Client: A phenylalanine stands out in this site, an aromatic ring at the end of a strand that also carries charged side chains. The target is a CRISPR-associated protein from Bacillota.

The target sequence is: MFINFSNHPSDAWGEVQLNAAMEYGDVMDVPFPAVNPYADKEEIHKVCDKYVAQIMNLNPSCVLCQGEFCVAYGVISALKKLGVKVVAACSERKSAERKVDDKIEKVSIFTFVQFREYE

The starting minibinder, 66 residues long, is: HNRRRVRRVVVFRVPKSKMYEYGGDIDAYIDDLADEYGDDVKIEIYDDDDSDGLYYIVEVYYWQLV

Predicted complex (target, then binder):
């Protein structure tokens, strides 16, 4: 299975990103949790342990992990120690900006490029 | 899987003071907003003509699976 551990539901993905994930297997969303900014390191460890166990029970071929930095790092580290491939979604931003009569108009386009493995 | 998707737009009226949360960096705001909408996102931001210069209009174009 390809496990989407992020805050971007796979039903919002374009075809290029979905097809790239499907090369690893059927996609399953595990929503990335809201992380309490007041949480101490013991609470963060417990959150990481919970999600690592949940993800491993799904028999992952690859895991996309993106979210709050401390939880994401802990989950990435643990999964990689277990021999699981963990990736990030890489996107290209293209922007154009113009100013007319002191008013700003800006357009930014974000396009999926690839999944890149964490090392 | 053959999946079909449609192009959606959502429009926000955002106070310019929101950018203070991003250190005045509009690109940081745009990056954060785009993360909520998935792949192949287009964001337009421009001054709200009806707001005495206090607001931006922000339009987000995104794909939704049907």
């Amino acid at each position: 299975m390809f496990i989407n551990f992020s805050n971007h539901p796979s039903d919002a993905w374009g075809e290029v990103q979905l097809n790239a994930a499907m090369e690893y297997g059927d996609v399953m969303d595990v929503p990335f949790p809201a992380v309490n900014p007041y949480a101490d390191k013991e609470e963060i460890h417990k959150v990481c342990d919970k999600y690592v166990a949940q993800i491993m029970n799904l028999n992952p071929s690859c895991v996309l992990c993106q979210g709050e930095f401390c939880v994401a790092y802990g989950v990435i580290s643990a999964l990689k120690k277990l021999g699981v491939k963990v990736v990030a979604a890489c996107s290209e931003r293209k922007s154009a900006e113009r100013k007319v009569d002191d008013k700003i108009e800006k357009v930014s386009i974000f396009t999926f490029v690839q999944f890149r493995e964490y090392e | 899987h053959n999946r079909r998707r449609v192009r959606r737009v959502v429009v926000f009226r955002v106070p310019k003071s929101k950018m203070y949360e991003y250190g005045g960096d509009i690109d940081a705001y745009i990056d954060d907003l785009a993360d909520e909408y998935g792949d192949d996102v287009k964001i337009e931001i421009y001054d709200d003509d009806d707001s005495d210069g206090l607001y931006y209009i922000v339009e987000v174009y995104y794909w939704q699976l049907v």

Consultant: That is the target's Phe110. The binder's second helix rests against it, while the binder's second strand pairs with the target strand leading up to it. Every structure and outcome we discuss is computed, and none has been tested experimentally. We compare each candidate with the reference, meaning the best design so far.

Client: Binder Asp31 forms a salt bridge with target Arg93, and Asp35 hydrogen-bonds through its backbone to target His8. How do tyrosine in place of Asp31 and threonine in place of Asp35 affect recognition?

Consultant: Predicted recognition suffers, and no reliable pose emerges. Losing the charge opposite target Arg93 may contribute.

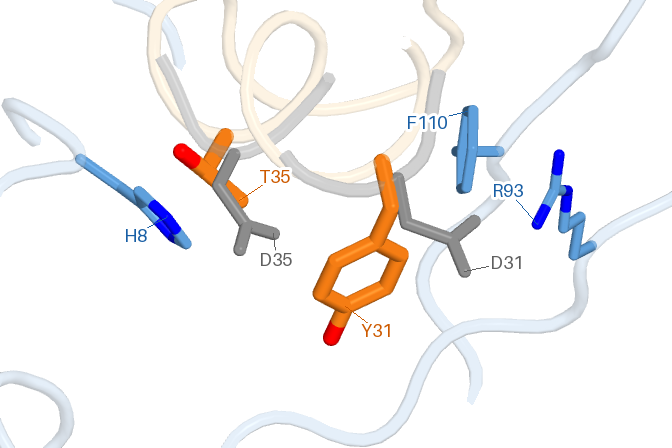
Tyrosine and threonine in place of binder Asp31 and Asp35, near target His8, Arg93 and Phe110, with old side chains gray, new ones orange and target residues blue. The close-ups each come from a single predicted structure, whose polar contacts are dashed; only those that persist from model to model count as bonds in the text.

Client: Give a verdict on tryptophan in place of that same Asp31, with isoleucine in place of Val41, whose backbone pairs with target Phe110.

Consultant: Looser, by prediction, with the binder's placement uncertain. Again an aromatic ring cannot supply the salt bridge, though the bulkier isoleucine could also matter.

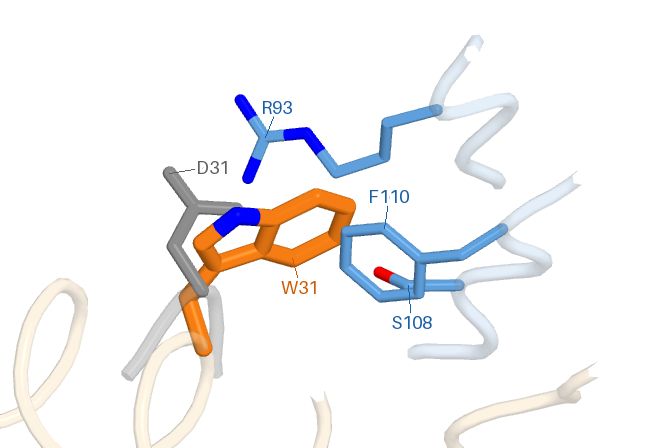
Tryptophan in place of binder Asp31, laid onto the earlier pose, near target Arg93, Ser108 and Phe110.

Client: Binder Ile30 touches target Lys106 and Phe110, and Glu44 touches target Val107. Do phenylalanine in place of Ile30 and glutamine in place of Glu44 render the binder less effective?

Consultant: Yes, it is predicted to be less effective. The new contacts are unresolved, but a ring may fit poorly between the helix and the target strand.

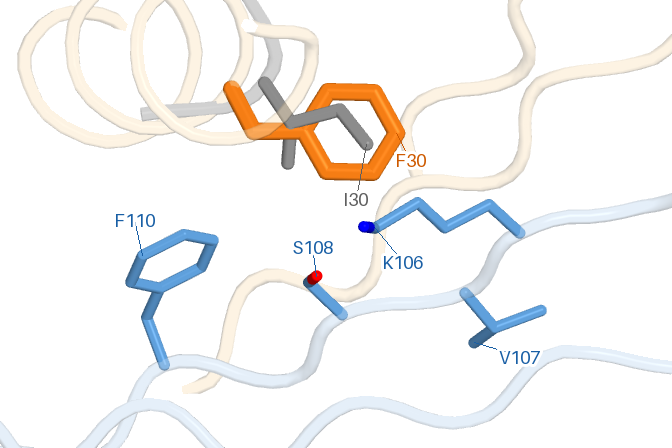
Phenylalanine in place of binder Ile30, near target Lys106, Val107, Ser108 and Phe110.

Client: On the binder's third strand, Glu59 has no steady target contact and Trp63 just grazes target Ala12. Rank lysine in place of Glu59, plus aspartate in place of Trp63, against the reference.

Consultant: The reference is predicted to bind more strongly. The candidate has no dependable pose, and such sparse original contacts don't explain the loss.

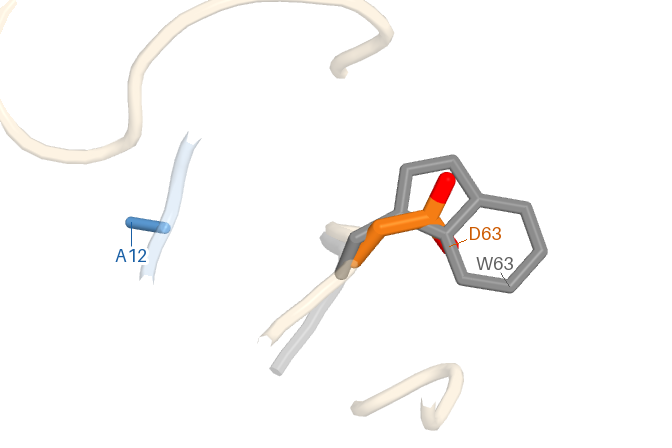
Aspartate in place of binder Trp63, near target Ala12.

Client: Take histidine in place of Asp35, whose backbone bonds to target His8, and phenylalanine in place of Trp63, beside target Ala12. Is that a stronger binder?

Consultant: No, it is modelled as weaker, with no clear pose or cause. The starting design remains the reference.

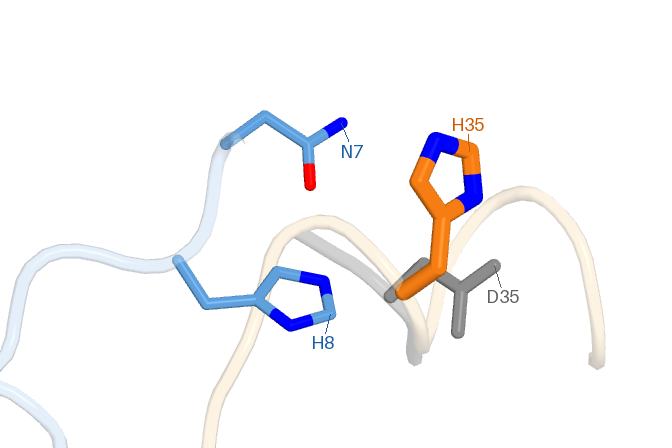
Histidine in place of binder Asp35, laid onto the earlier pose, near target Asn7 and His8.

Client: Binder loop residue Asp39 lies against target Trp13, Gly14, Gln17 and Phe112, bonding to the backbone of that phenylalanine. Would proline in place of Asp39 be worth keeping, together with lysine in place of Glu44, which touches target Val107?

Consultant: Yes, predicted binding improves greatly, and this becomes the reference. Pro39 nestles against target His8 and Trp13. Lys44 still touches target Val107 and adds a salt bridge to target Glu105. Elsewhere, binder Arg5 gains hydrogen bonds to the target backbone, while binder Arg3 leaves target Leu18 and binder Asp40 loses its backbone bond to target Phe110.

Proline plausibly stiffens the loop and suits aromatic neighbours, and lysine offers attraction where glutamate may be repelled. The mutations arrive together, so neither can claim the gain alone.

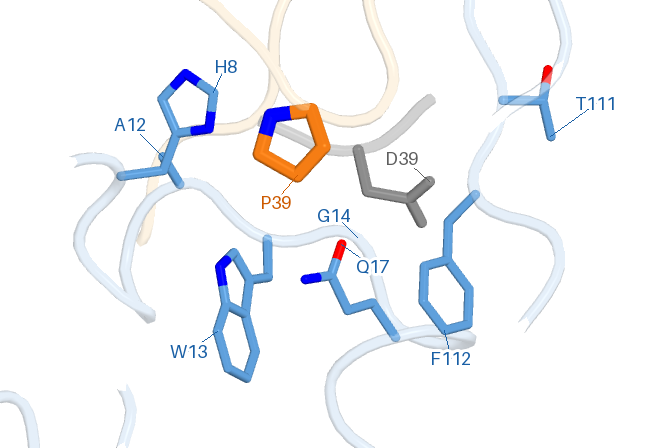
Proline in place of binder Asp39, near target His8, Ala12, Trp13, Gly14, Gln17 and Phe112.

Client: Binder Val41 now touches target Phe110 as well as pairing with its backbone, and Trp63 lies on target Trp13 and Gly14. What do tryptophan in place of Val41 and leucine in place of Trp63 do to recognition?

Consultant: Recognition is predicted to suffer badly, and the binder finds no settled position. Crowding beside target Phe110 and lost aromatic surface at binder position 63 are both possible causes.

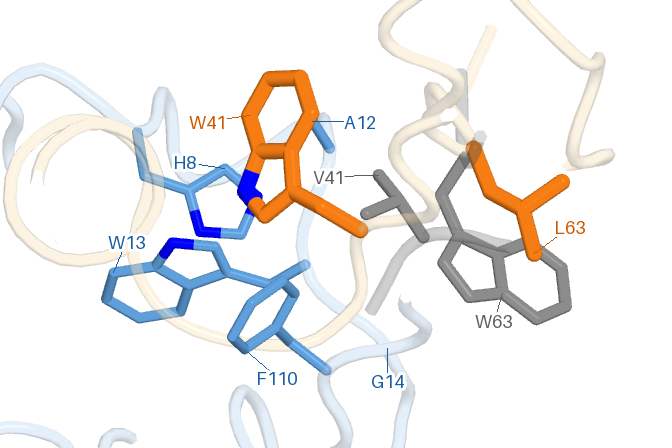
Tryptophan and leucine in place of binder Val41 and Trp63, near target His8, Ala12, Trp13, Gly14 and Phe110.

Client: Binder Arg5 bonds to the backbones of target Ser10, Asp11 and Trp13 and touches target Leu18, while Leu65 touches and pairs with target Asp11. With isoleucine in place of Arg5 and methionine in place of Leu65, is binding tighter, looser or the same?

Consultant: Much looser in the prediction, without a trustworthy pose. Isoleucine cannot make arginine's side-chain hydrogen bonds and perhaps offers nothing in exchange.

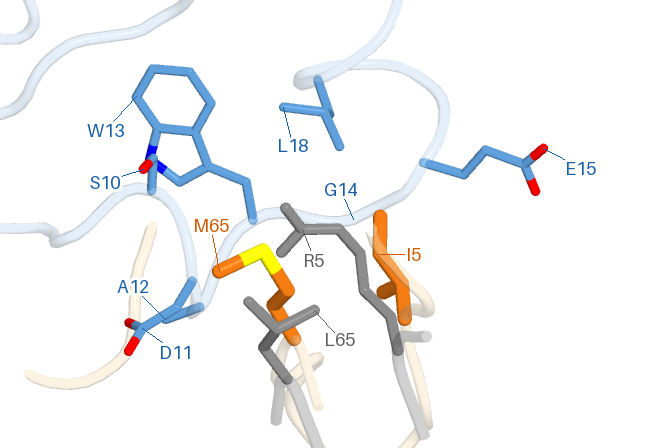
Isoleucine and methionine in place of binder Arg5 and Leu65, near target Ser10, Asp11, Trp13 and Leu18.

Client: Consider proline in place of Arg5, with those same bonds at stake, and lysine in place of Glu59, which has no steady target partner. Is the binder less effective?

Consultant: No, it is predicted to be more effective, and both mutations join the reference. The pose shifts, bringing Pro5 against target Asn7 and Pro31. Binder Arg4 meets target Pro9 and forms a salt bridge with target Asp11, and binder Asp40 hydrogen-bonds to target His8 instead of target Gly14. Binder Asp35 gives up its bond to that histidine, and Pro39 leaves target Trp13.

Proline may shape the loop for this new fit. Lys59 still has no steady contact, but an indirect contribution cannot be excluded.

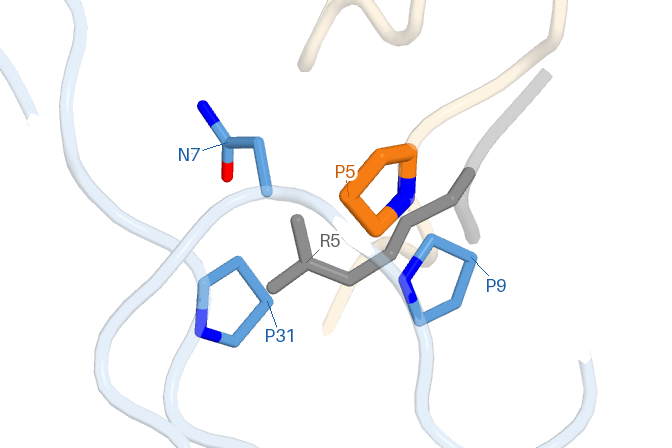
Proline in place of binder Arg5, with the old binder laid onto the new pose, near target Asn7, Pro9 and Pro31.

Client: Binder Pro5 now touches target Asn7 and Pro31, and Pro39 touches target His8. How do lysine in place of Pro5 and aspartate in place of Pro39 rank against the reference?

Consultant: The reference is expected to bind far more strongly. The candidate cannot be placed with confidence, perhaps because removing both prolines loosens both loops.

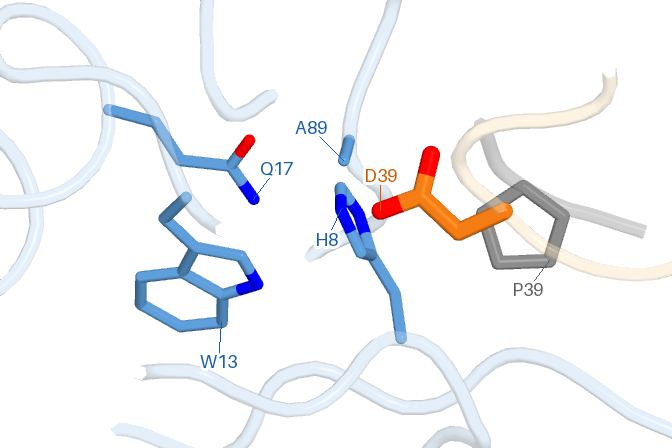
Aspartate in place of binder Pro39, laid onto the earlier pose, near target His8, Trp13, Gln17 and Ala89.

Client: Binder Ile43 pairs with the backbone of target Ser108, and Trp63 now covers target Asn7, His8, Pro9 and Ala12. Do leucine in place of Ile43 and glutamine in place of Trp63 make a stronger binder?

Consultant: No, a far weaker one is predicted, with its pose in doubt. Leucine favors strands less than isoleucine does, and glutamine lacks tryptophan's broad face, so either could be responsible.

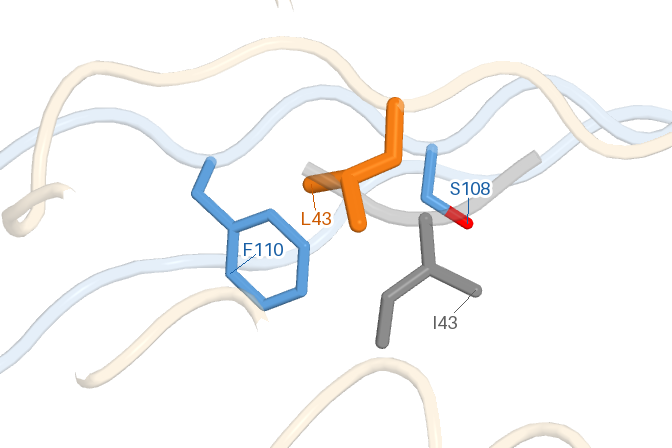
Leucine in place of binder Ile43, near target Ser108 and Phe110.

Client: Binder Ile26 only brushes target Lys106, while Ile45 pairs with that lysine's backbone. Would glutamine in place of Ile26 and tryptophan in place of Ile45 be worth keeping?

Consultant: No, computed binding declines sharply. Gln26 hydrogen-bonds to target Lys106, and Trp45 keeps the pairing while leaning on target Lys106 and Val107. But the pose shifts, and that lysine loses its salt bridge to binder Asp27 and its contact with binder Ile30. The new contacts may displace more valuable ones.

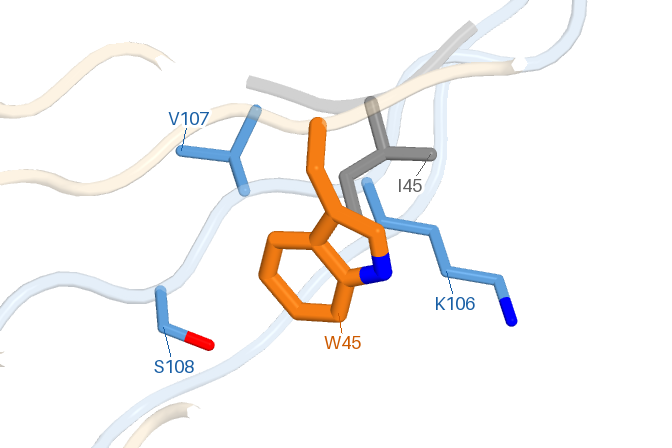
Tryptophan in place of binder Ile45, near target Lys106, Val107 and Ser108.

Client: Binder Asp40 hydrogen-bonds to target His8, and Tyr46 rests on target Glu105. Help me understand how asparagine in place of Asp40 and isoleucine in place of Tyr46 affect recognition.

Consultant: Modelled recognition suffers severely, leaving no reliable contacts to inspect. Neutral asparagine may be a poorer partner for the histidine, and isoleucine may not reach the glutamate.

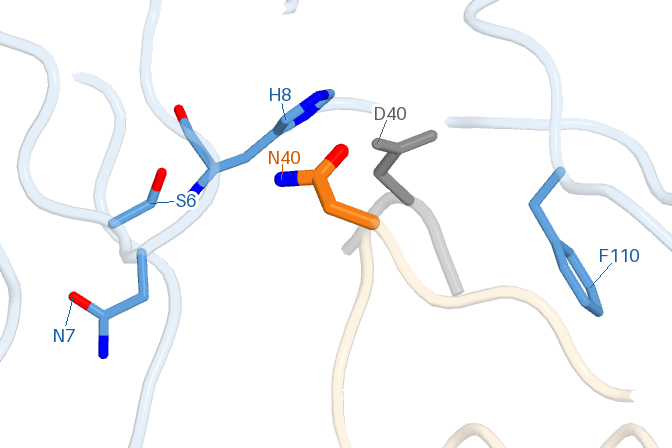
Asparagine in place of binder Asp40, laid onto the earlier pose, near target Ser6, Asn7, His8 and Phe110.

Client: Binder Asp27 forms salt bridges with target Arg93 and Lys106. What is your verdict on glycine in place of Asp27, with glutamine in place of Ile45, that lysine's backbone partner?

Consultant: Far looser, as computed, with no convincing pose. Glycine removes the charge and may weaken the helix, while glutamine may support the strand less well.

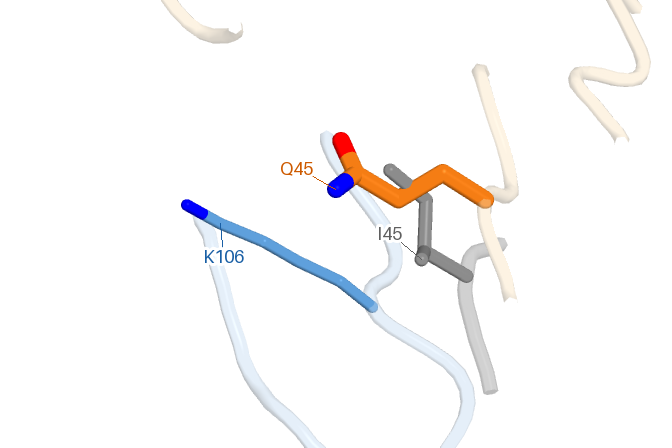
Glutamine in place of binder Ile45, near target Lys106.

Client: In the reference, binder Lys44 touches only target Val107, and Trp63 covers the patch around target His8. Do valine in place of Lys44 and tyrosine in place of Trp63 make the binder less effective?

Consultant: Yes, much less effective by prediction. Val44 touches target Glu105 and Val107, but Tyr63 merely skims target Ala12. The binder shifts, separating its Arg4 from target Pro9 and Asp11, and its Pro5 from target Asn7. A smaller ring may be unable to hold that region in place.

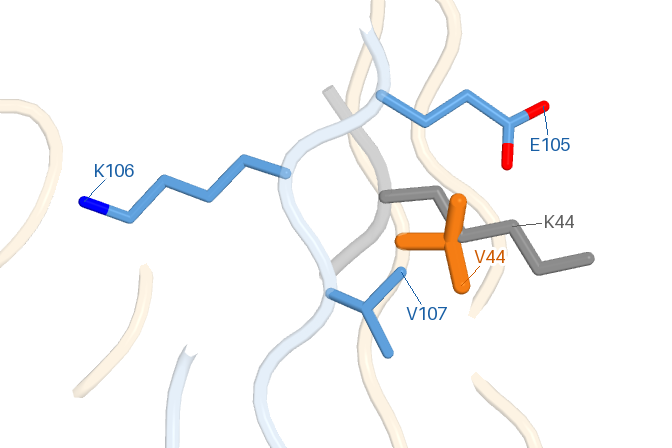
Valine in place of binder Lys44, near target Glu105, Lys106 and Val107.

Client: Binder Pro5 and Trp63 both touch the patch around target Asn7. Rank arginine in place of Pro5, plus aspartate in place of Trp63, against the reference.

Consultant: The reference is far stronger in the prediction. Arg5 bonds to the backbone of target Trp13, and Asp63 hardly reaches target Ala12. Some earlier contacts return as the pose shifts, but binder Arg4 loses target Asp11 and binder Asp40 loses its bond to target His8. This suggests that the reference pose depends on Pro5, Trp63 or both.

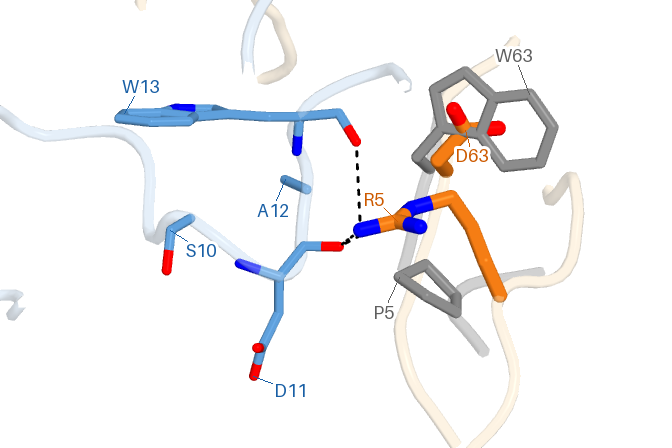
Arginine and aspartate in place of binder Pro5 and Trp63, with the old binder laid onto the new pose, near target Ser10, Asp11, Ala12 and Trp13.

Client: Combine asparagine in place of Asp40, the partner of target His8, with glutamine in place of Ile45, paired with target Lys106. Is this candidate stronger?

Consultant: No, it is expected to be much weaker, and its placement is unclear. Both mutations also appear in earlier losing candidates, but never alone, so their costs cannot be separated.

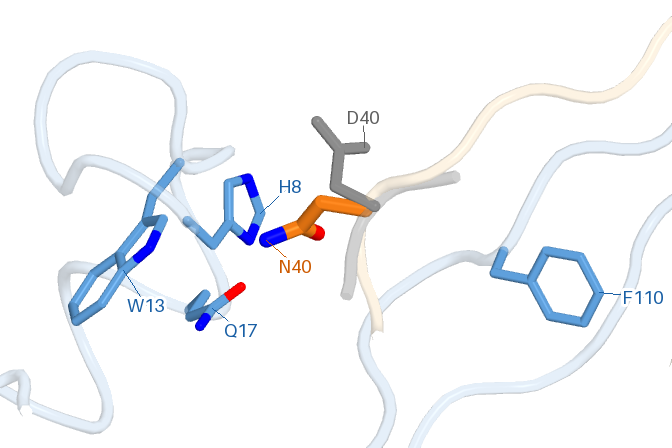
Asparagine in place of binder Asp40, laid onto the earlier pose, near target His8, Trp13, Gln17 and Phe110.

Client: Binder Lys42 lies across target Val107 and Ile109, and Tyr46 meets target Glu105. Would asparagine in place of Lys42 and phenylalanine in place of Tyr46 be worth adopting?

Consultant: No, predicted binding declines. Phe46 still meets target Glu105, but Asn42 reaches only target Ile109. Lysine's long hydrocarbon stem probably covers these nonpolar residues better, though the missing tyrosine hydroxyl may also count.

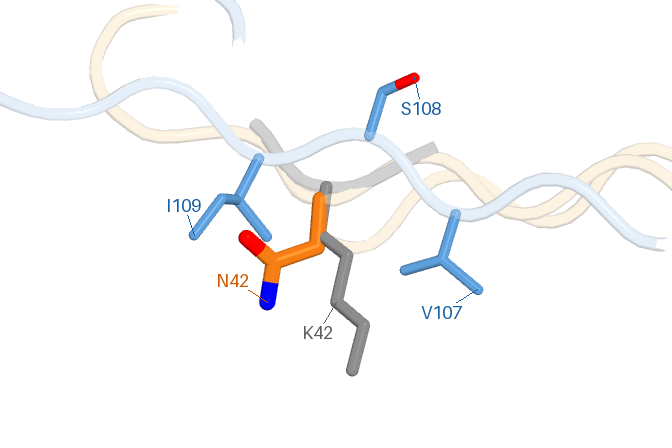
Asparagine in place of binder Lys42, near target Val107, Ser108 and Ile109.

Client: Binder Pro5 sits against target Asn7 and Pro31, and Asp27 bridges target Arg93 and Lys106. How does recognition respond to isoleucine in place of Pro5 and alanine in place of Asp27?

Consultant: It is predicted to suffer greatly, with no secure pose. Alanine suits a helix but cannot form salt bridges, so lost charge, lost loop rigidity or both are plausible reasons.

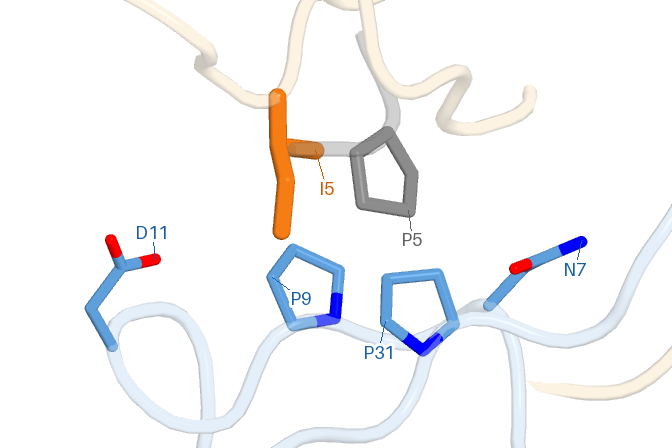
Isoleucine in place of binder Pro5, laid onto the earlier pose, near target Asn7, Pro9, Asp11 and Pro31.

Client: Which design is best overall?

Consultant: The one with proline in place of both Arg5 and Asp39, and lysine in place of both Glu44 and Glu59. It is predicted to bind far better than the start, and its interface is modelled with confidence.

Its sequence is: HNRRPVRRVVVFRVPKSKMYEYGGDIDAYIDDLADEYGPDVKIKIYDDDDSDGLYYIVKVYYWQLV

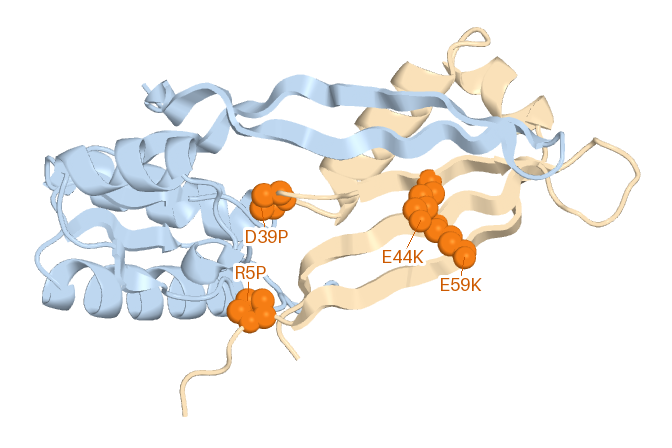
The whole final complex, with the target pale blue, the binder pale orange and the side chains that differ from the start as orange spheres.

Client: So what does this target want from a binder?

Consultant: The predictions favor a binder strand paired with the backbone of target Lys106 and Ser108, using strand-forming isoleucines at binder positions 43 and 45. Alongside them, the binder's long Lys42 and Lys44 and aromatic Tyr46 cover target Ile109, Val107 and Glu105. On the binder helix, they favor acidic Asp27 and Asp31 facing target Arg93, with Asp27 also reaching target Lys106. Modest nonpolar side chains, the binder's Ile30, Ala34 and Val41, surround target Phe110.

Around target His8, they favor prolines at binder positions 5 and 39, a hydrogen-bonding aspartate at 40 and a broad tryptophan at 63, with binder Arg4 reaching target Asp11. They disfavor removing those acids, shrinking that tryptophan, or putting large rings at binder positions 30, 41 and 45. Because every candidate carries paired mutations, each single-position preference remains an inference.